The target is a phospholipase A2 from the platypus, Ornithorhynchus anatinus, a member of a family of enzymes that hydrolyze phospholipids. The site is a surface of helices and loops that mixes nonpolar patches with hydroxyl groups and basic side chains. The binder is a helical miniprotein of 76 residues.

Target: PKGLVQWVIVVQGSIYELRNMVQESTGQPAVPNYSTYGCYCSSARRGLPLDETDRCCHNHKCCHSQIRNCKLNSTYSYSFWDGIIRCISEDPCEQQLCQCDKIATYCMTHSLASYNKLYRYYPTQECVGAKMECKETLDLSASP

Starting binder: NKQKEQDKKILKELLKTFEEEKNLAKKKKIIAAVYFVGGASFEEVDALFEEIKDYNLEELKKKFKEKFDEVMKALN

Structure prediction before any mutation:
């Protein structure tokens, strides 16, 4: 029934696009390799990012925070071809969400050399200090 | 489908990781990973962390089992 399909879509929103995108680009399942990593890949949002991968997650949260008039769980369309992510949704909200996820995914892929397994389930209480501020100069229209 | 089979494999690995991990704070992050397999939003996981922040080992085991069983059932 349509209610079941709609329930699945709402539950699965943009998180499934991000999961697929990260796995396609990095070669690693996003859950659990990136979903609980460090201080910024899940929820802590305090202290300095631990490393390059954690900074990707901090910047991802910052990118989402710049999106206005948009449900952050909206779905979008993209393609992955030969290492290249192309955001193909025409809706401005979906395009911005996709661009944020694309930027984070490339960031994670480019940071694989320093990925630290010990940070995969990093204890939240060890993330101390002030929240790292976001920079407002991110260009959401950029493509690689 | 392929995504459901991958998610079942991830859940089985999370169970082993949860049982082997001694650090309670890391166990909390492993529970969050189970939530993410089930499609939880970042907001839902934020609420989870507030709920379980003072849980002892037995409470964490119960929370893990409840969510693990729920997500595994949804994949079958």
């Amino acid at each position: 029934p349509k209610g079941l399909v709609q329930w699945v879509i709402v539950v699965q929103g943009s998180i499934y696009e991000l999961r697929n995108m990260v796995q396609e680009s990095t070669g690693q399942p996003a859950v659990p390799n990136y979903s609980t990593y460090g201080c910024y890949c899940s929820s802590a949002r305090r202290g300095l990012p631990l490393d390059e991968t954690d900074r990707c997650c901090h910047n991802h949260k910052c990118c989402h925070s710049q999106i206005r008039n948009c449900k952050l769980n909206s779905t979008y369309s993209y393609s992955f071809w030969d290492g290249i992510i192309r955001c193909i949704s025409e809706d401005p909200c979906e395009q911005q969400l996709c661009q944020c996820d694309k930027i984070a995914t490339y960031c994670m892929t480019h940071s694989l050399a320093s990925y630290n397994k010990l940070y995969r389930y990093y204890p939240t209480q060890e993330c101390v200090g002030a929240k790292m501020e976001c920079k407002e100069t991110l260009d959401l229209s950029a493509s690689p | 489908n392929k995504q459901k089979e991958q998610d079942k494999k991830i859940l089985k690995e999370l169970l082993k990781t949860f049982e082997e991990e001694k650090n309670l704070a890391k166990k909390k992050k492993i529970i969050a990973a189970v939530y993410f397999v089930g499609g939880a939003s970042f907001e839902e996981v934020d609420a989870l962390f507030e709920e379980i922040k003072d849980y002892n080992l037995e409470e964490l085991k119960k929370k893990f089992k409840e969510k693990f069983d729920e997500v595994m059932k949804a994949l079958n």

All structures and binding outcomes here are computed, not measured.

At the start, the binder's first helix lies against target R19, Q23, V31, P32 and Y121. Its second helix spans target V31, S35, T36 and Y121 to P123, and its third meets target I15 and S43. Each trial mutates the reference, the best design so far, and is compared with it.

## Trial 1: Q6Y, K29L, V37Y

With Q6Y, K29L and V37Y, engagement with the target likely fades sharply. In the reference, binder Q6 hydrogen-bonds to target Q23, binder K29 bonds to the backbone of target T36, G38 and Y122, and binder V37 is marginal. Leucine cannot replace the lysine's bonds, but the variant has no reliable modeled pose, so the cause remains open.

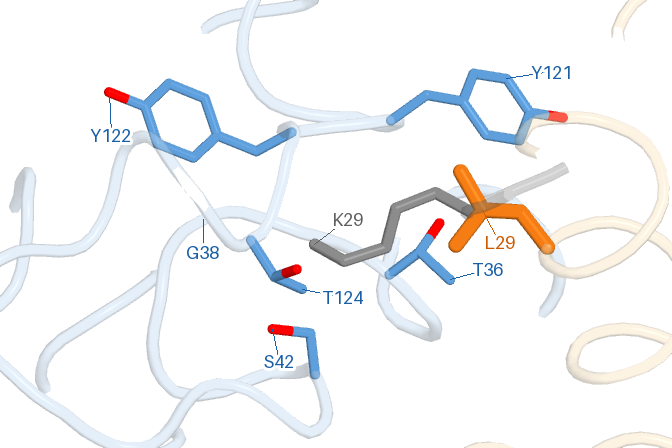
K29L beside target T36, G38, Y121 and Y122, with the old side chain gray, the new one orange and target residues blue. Each close-up shows one of several predicted models, with close polar atoms joined by dashes; a bond that most other predictions lack is treated as absent in the text.

## Trial 2: I10M, A33G

Predicted affinity after I10M and A33G is greatly reduced. Binder M10, in the first helix, keeps the isoleucine's contact with target V31. In the second helix, G33 gives up light contacts with target P32, T36 and Y121, while binder F36 moves from target V31 and T36 toward I15. Losing the alanine methyl may loosen the helix or its fit.

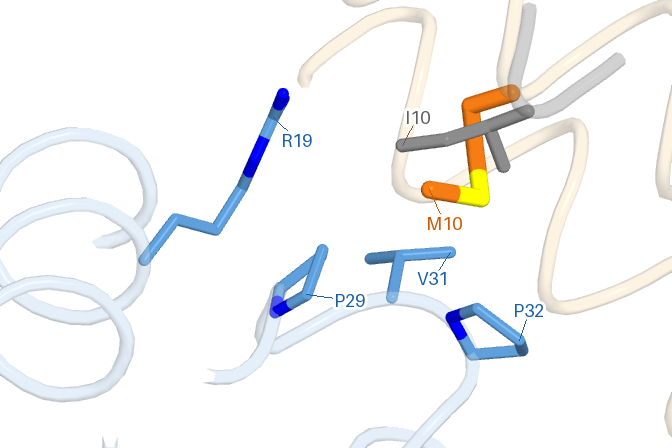
I10M with target R19, P29, V31 and P32.

## Trial 3: I10K, K26R, F42M

After I10K, K26R and F42M, the binder is expected to lose affinity relative to the reference. Binder K10 still lies against target V31, R26 adds a hydrogen bond to the backbone of target L118, and M42, in the third helix, trades target I15 for S43. A charge beside a nonpolar valine may be costly, though the three effects cannot be separated.

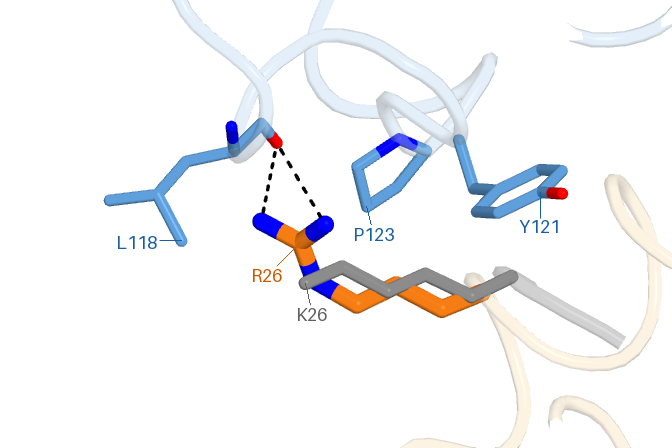
K26R with target L118, Y121 and P123.

## Trial 4: I10M, V37A, F42Q

Versus the reference, the I10M, V37A, F42Q variant is probably a much weaker binder. Binder M10 touches target P32 as well as V31, and A37 remains peripheral. Where binder F42 rested on target I15, glutamine only brushes S42, S43 and K61, so lost nonpolar packing is one plausible cause.

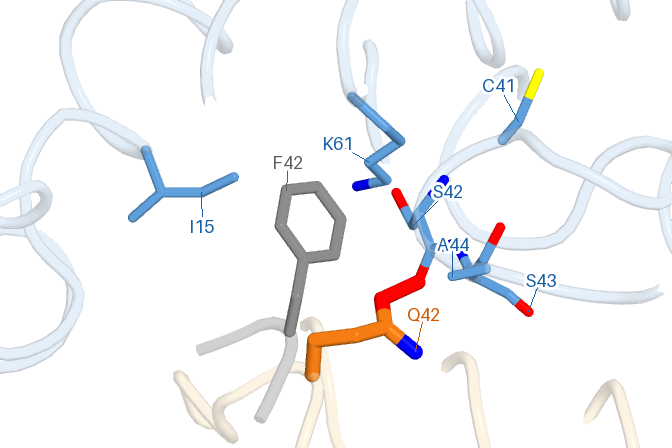
F42Q with target I15, S42, S43 and K61.

## Trial 5: A25L, K29R, G39F

Modeled binding under A25L, K29R and G39F is about preserved. Binder L25 extends from target P123 to Q125, and F39, in a loop, settles against target Y16 and R19. Binder R29, also a cationic hydrogen-bond donor, keeps the lysine's backbone bonds and adds one to target C41. The added contacts bring no clear benefit, and the starting design remains the reference.

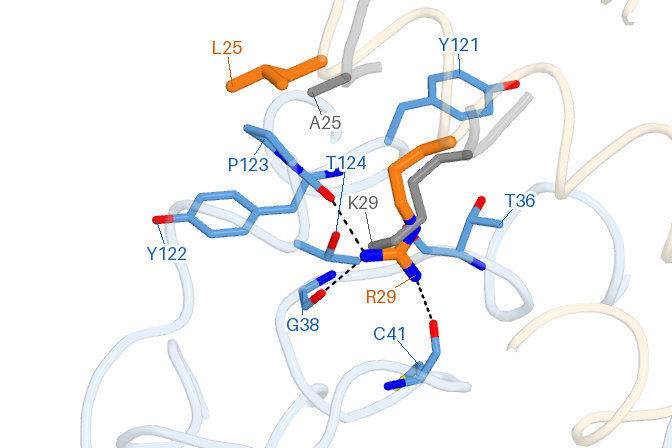
K29R and A25L with target T36, G38, C41, Y122 and P123.

## Trial 6: Q3R, D46N

The modeled complex suggests that Q3R with D46N loosens binding. Binder R3, near the N terminus, gains a hydrogen bond to target N20, and N46 keeps the aspartate's bond to target S43. However, binder F42 and F49 lose their packing on target I15 and S43. Both mutations make the binder more positive, which may suit a site bearing arginines poorly.

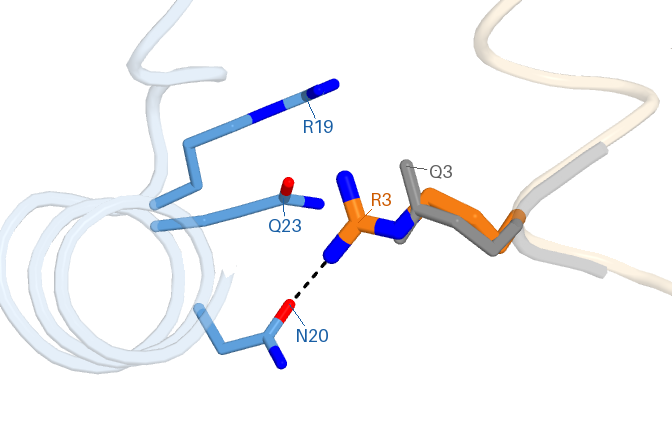
Q3R with target R19, N20 and Q23.

## Trial 7: F36Q, D46S

With F36Q and D46S, engagement with the target likely intensifies. Binder Q36, in the second helix, stays against target V31 and S35 and hydrogen-bonds to both the side chain and backbone of S35, which a phenyl ring cannot do. Binder S46 loses the bond to target S43, while F42 moves from target I15 onto S43 and R45. The amide's new bonds are a plausible source of the gain, though not tested alone. Both mutations carry forward into the new reference.

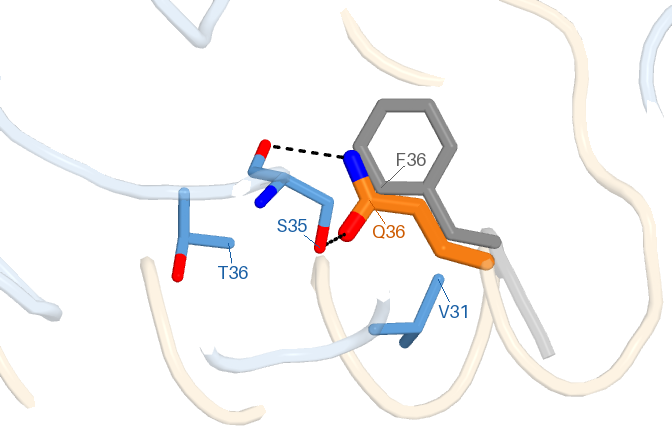
F36Q with target V31, S35 and T36.

## Trial 8: K26N, K29V

Predicted affinity after K26N and K29V is reduced. Binder N26 exchanges packing on target Y121 for a bond to its backbone. Binder V29 still touches target T36 and Y121 but can make none of the lysine's hydrogen bonds, and the salt bridge from binder D7 to target R19 also disappears. The long lysines seem to fit this stretch better than the shorter pair.

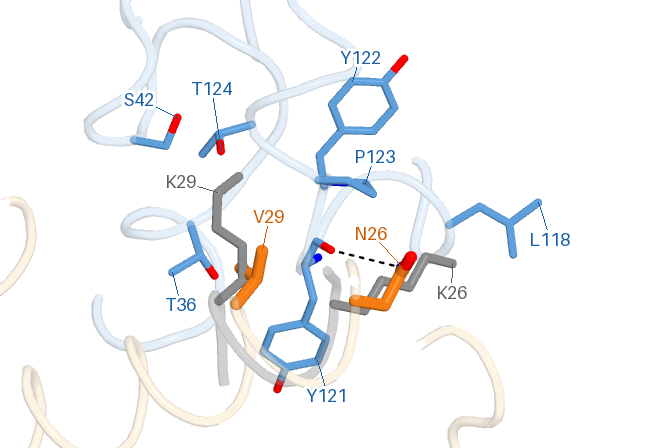
K29V and K26N with target T36, Y121, Y122 and P123.

## Trial 9: Q6W, K26Y

After Q6W and K26Y, the binder is expected to show a large loss in affinity. Aromatic rings replace the glutamine bonded to target Q23 and the lysine lying along target Y121 and P123. Either might be too bulky, but without a dependable pose this is conjecture.

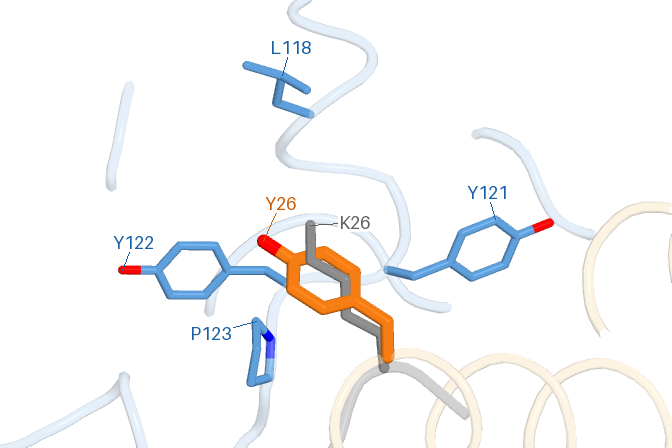
K26Y with target L118, Y121, Y122 and P123.

## Trial 10: A25N, Q36R

The A25N, Q36R variant is probably far weaker than the reference. Asparagine puts a polar group where binder A25 met target P123, and arginine puts a long cation where binder Q36 paired with target S35. Either could be a mismatch, and the model finds no convincing placement that would distinguish them.

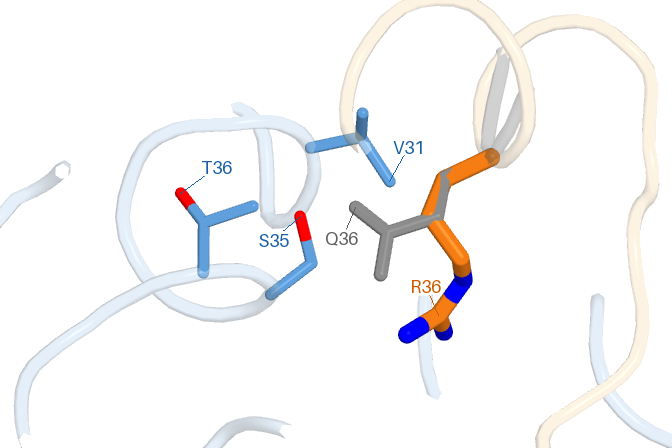
Q36R, overlaid on the reference pose, with target V31, S35 and T36.

## Trial 11: I30F, F42E

Modeled binding under I30F and F42E is severely impaired. Binder E42 forms salt bridges with target R45 and K61 in place of the ring's packing on S43 and R45. Binder F30 still meets target Y121, but binder K26 loses that tyrosine and L14 loses target P32. Exposed salt bridges often yield little, and here they apparently fail to offset the lost packing.

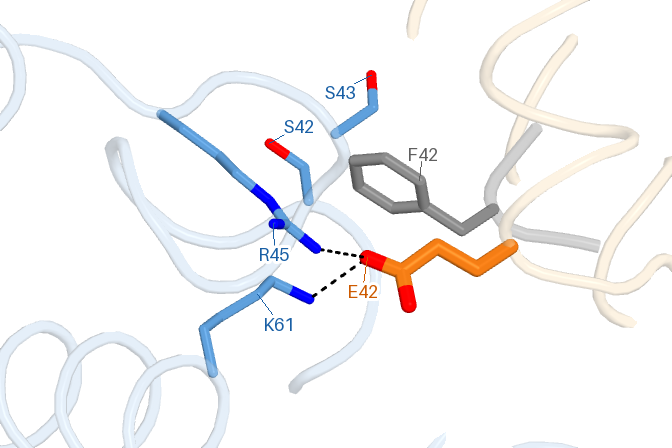
F42E with target S42, S43, R45 and K61.

## Trial 12: K26V, A33D, Q36F

The modeled complex suggests that K26V, A33D and Q36F greatly loosen binding. Binder V26 no longer reaches target P123, and F36 forfeits the bonds to target S35. Binder D33 bonds to target S35 and Y121 but presses a carboxylate against V31 and P32, where shedding its water is probably costly. Binder L14 also loses target P32.

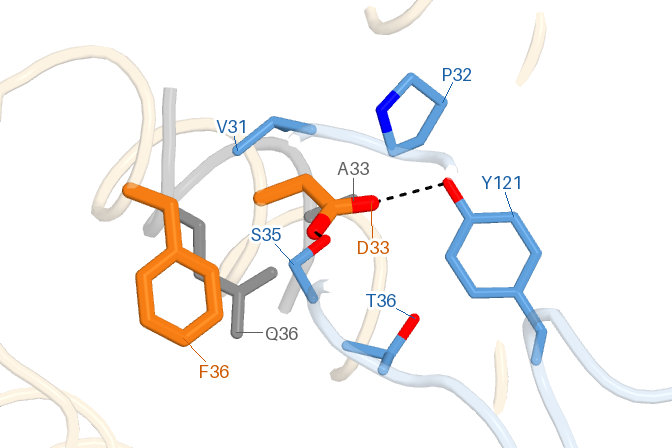
Q36F and A33D with target V31, P32, S35 and Y121.

## Trial 13: D7M, I10L, Q36D

With D7M, I10L and Q36D, engagement with the target likely falls steeply. Methionine cannot keep binder D7's salt bridge to target R19, and leucine reshapes the side chain resting on target P29. Aspartate lacks the amide donor that binder Q36 offers target S35. No trustworthy pose emerges to show which matters.

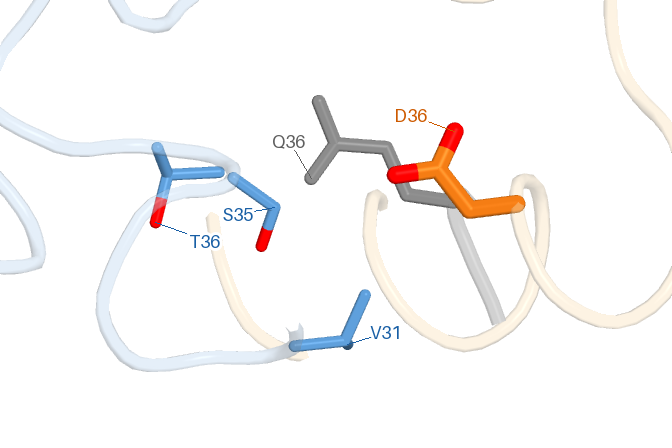
Q36D with target V31, S35 and T36.

## Trial 14: A32G, S46D, F49Y

Predicted affinity after A32G, S46D and F49Y is improved. Binder D46 restores the hydrogen bond to target S43, and F42 adds packing on target S42. Binder G32 gives up a faint contact with target T36, and Y49 only grazes T36, S43 and T124. Binder K29 loses its bonds to target T36 and G38, keeping the one to Y122. These mixed changes do not fully explain the gain. All three mutations join Q36 in the new reference.

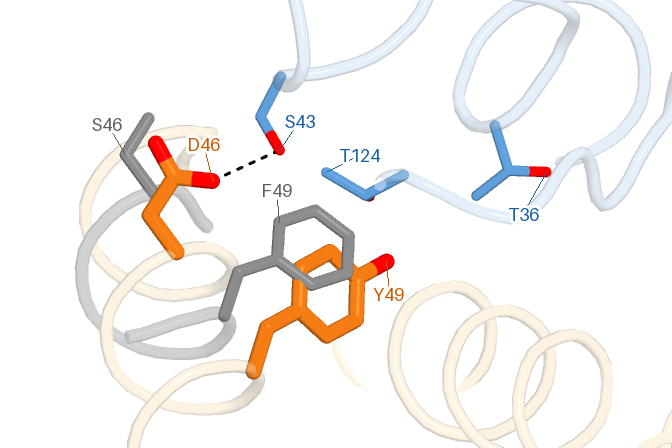
F49Y and S46D with target T36, S43 and T124.

## Trial 15: K29W, A33L, Q36N

After K29W, A33L and Q36N, the binder is expected to lose much of its affinity. Tryptophan replaces the lysine bonded to target Y122, leucine enlarges a residue close to target P32 and Y121, and asparagine shortens the reach toward target S35. Crowding along the second helix is conceivable, but the variant's placement is too uncertain to tell.

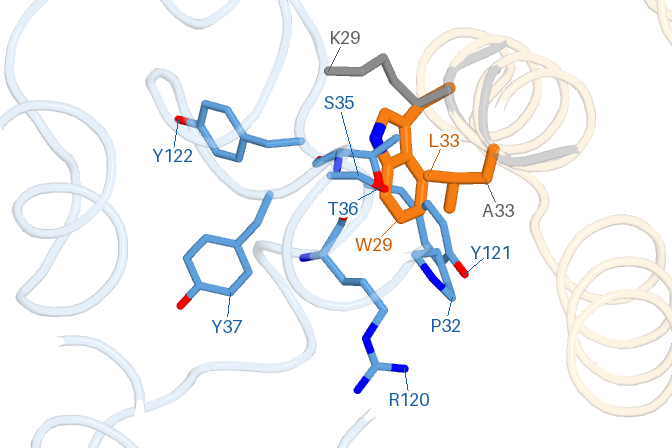
K29W and A33L, overlaid on the reference pose, with target P32, T36, Y121 and Y122.

## Trial 16: A33D, Q36F, Y49F

The A33D, Q36F, Y49F variant is probably a much weaker binder than the reference. Binder D33 again bonds to target S35 and Y121, F36 loses the glutamine's hydrogen bonds, and F49 only skims target S43. The pose shifts, pulling binder I10 off target P29 and L14 off P32 and Y121. As in trial 12, the D33 and F36 pair appears to disturb the first helix's packing.

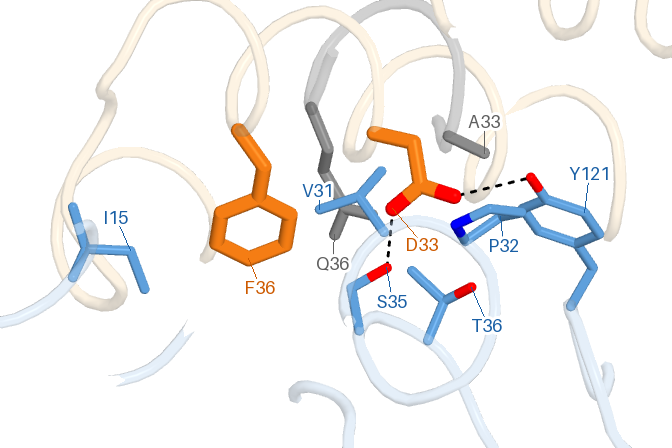
Q36F and A33D with target I15, V31, P32, S35 and Y121.

## What the target asks of a binder

The best design is that of trial 14, which carries A32G, F36Q and F49Y and is predicted to bind better than the start.

Final binder: NKQKEQDKKILKELLKTFEEEKNLAKKKKIIGAVYQVGGASFEEVDALYEEIKDYNLEELKKKFKEKFDEVMKALN

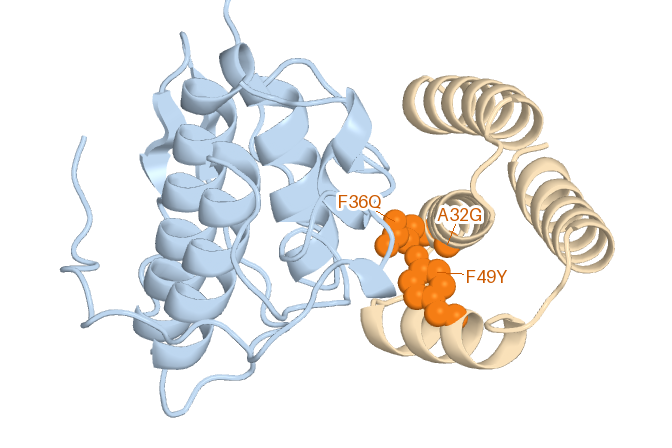
The final complex, with the target pale blue, the binder pale orange and side chains that differ from the start as orange spheres.

The predictions favor close packing around target Y121, supplied by binder L14, T17, K26, K29 and I30. Nonpolar side chains cover the target's prolines: binder I10 on P29, L14 on P32 and A25 on P123. Binder position 29 seems to need a long donor, lysine or perhaps arginine, that reaches the backbone of target Y122.

At the polar patches, the models favor glutamines at binder positions 6 and 36, facing target Q23 and S35. On the third helix they favor F42 against target S42, S43 and R45, with D46 bonded to S43, although serine there is tolerated.

The predictions discourage aromatic rings at binder positions 6 and 26, nonpolar residues at 29, and replacing A33, Q36 or F42. Because mutations always come in groups, these preferences are inferences. Extra hydrogen bonds and salt bridges repeatedly fail to improve predicted binding when existing packing is lost.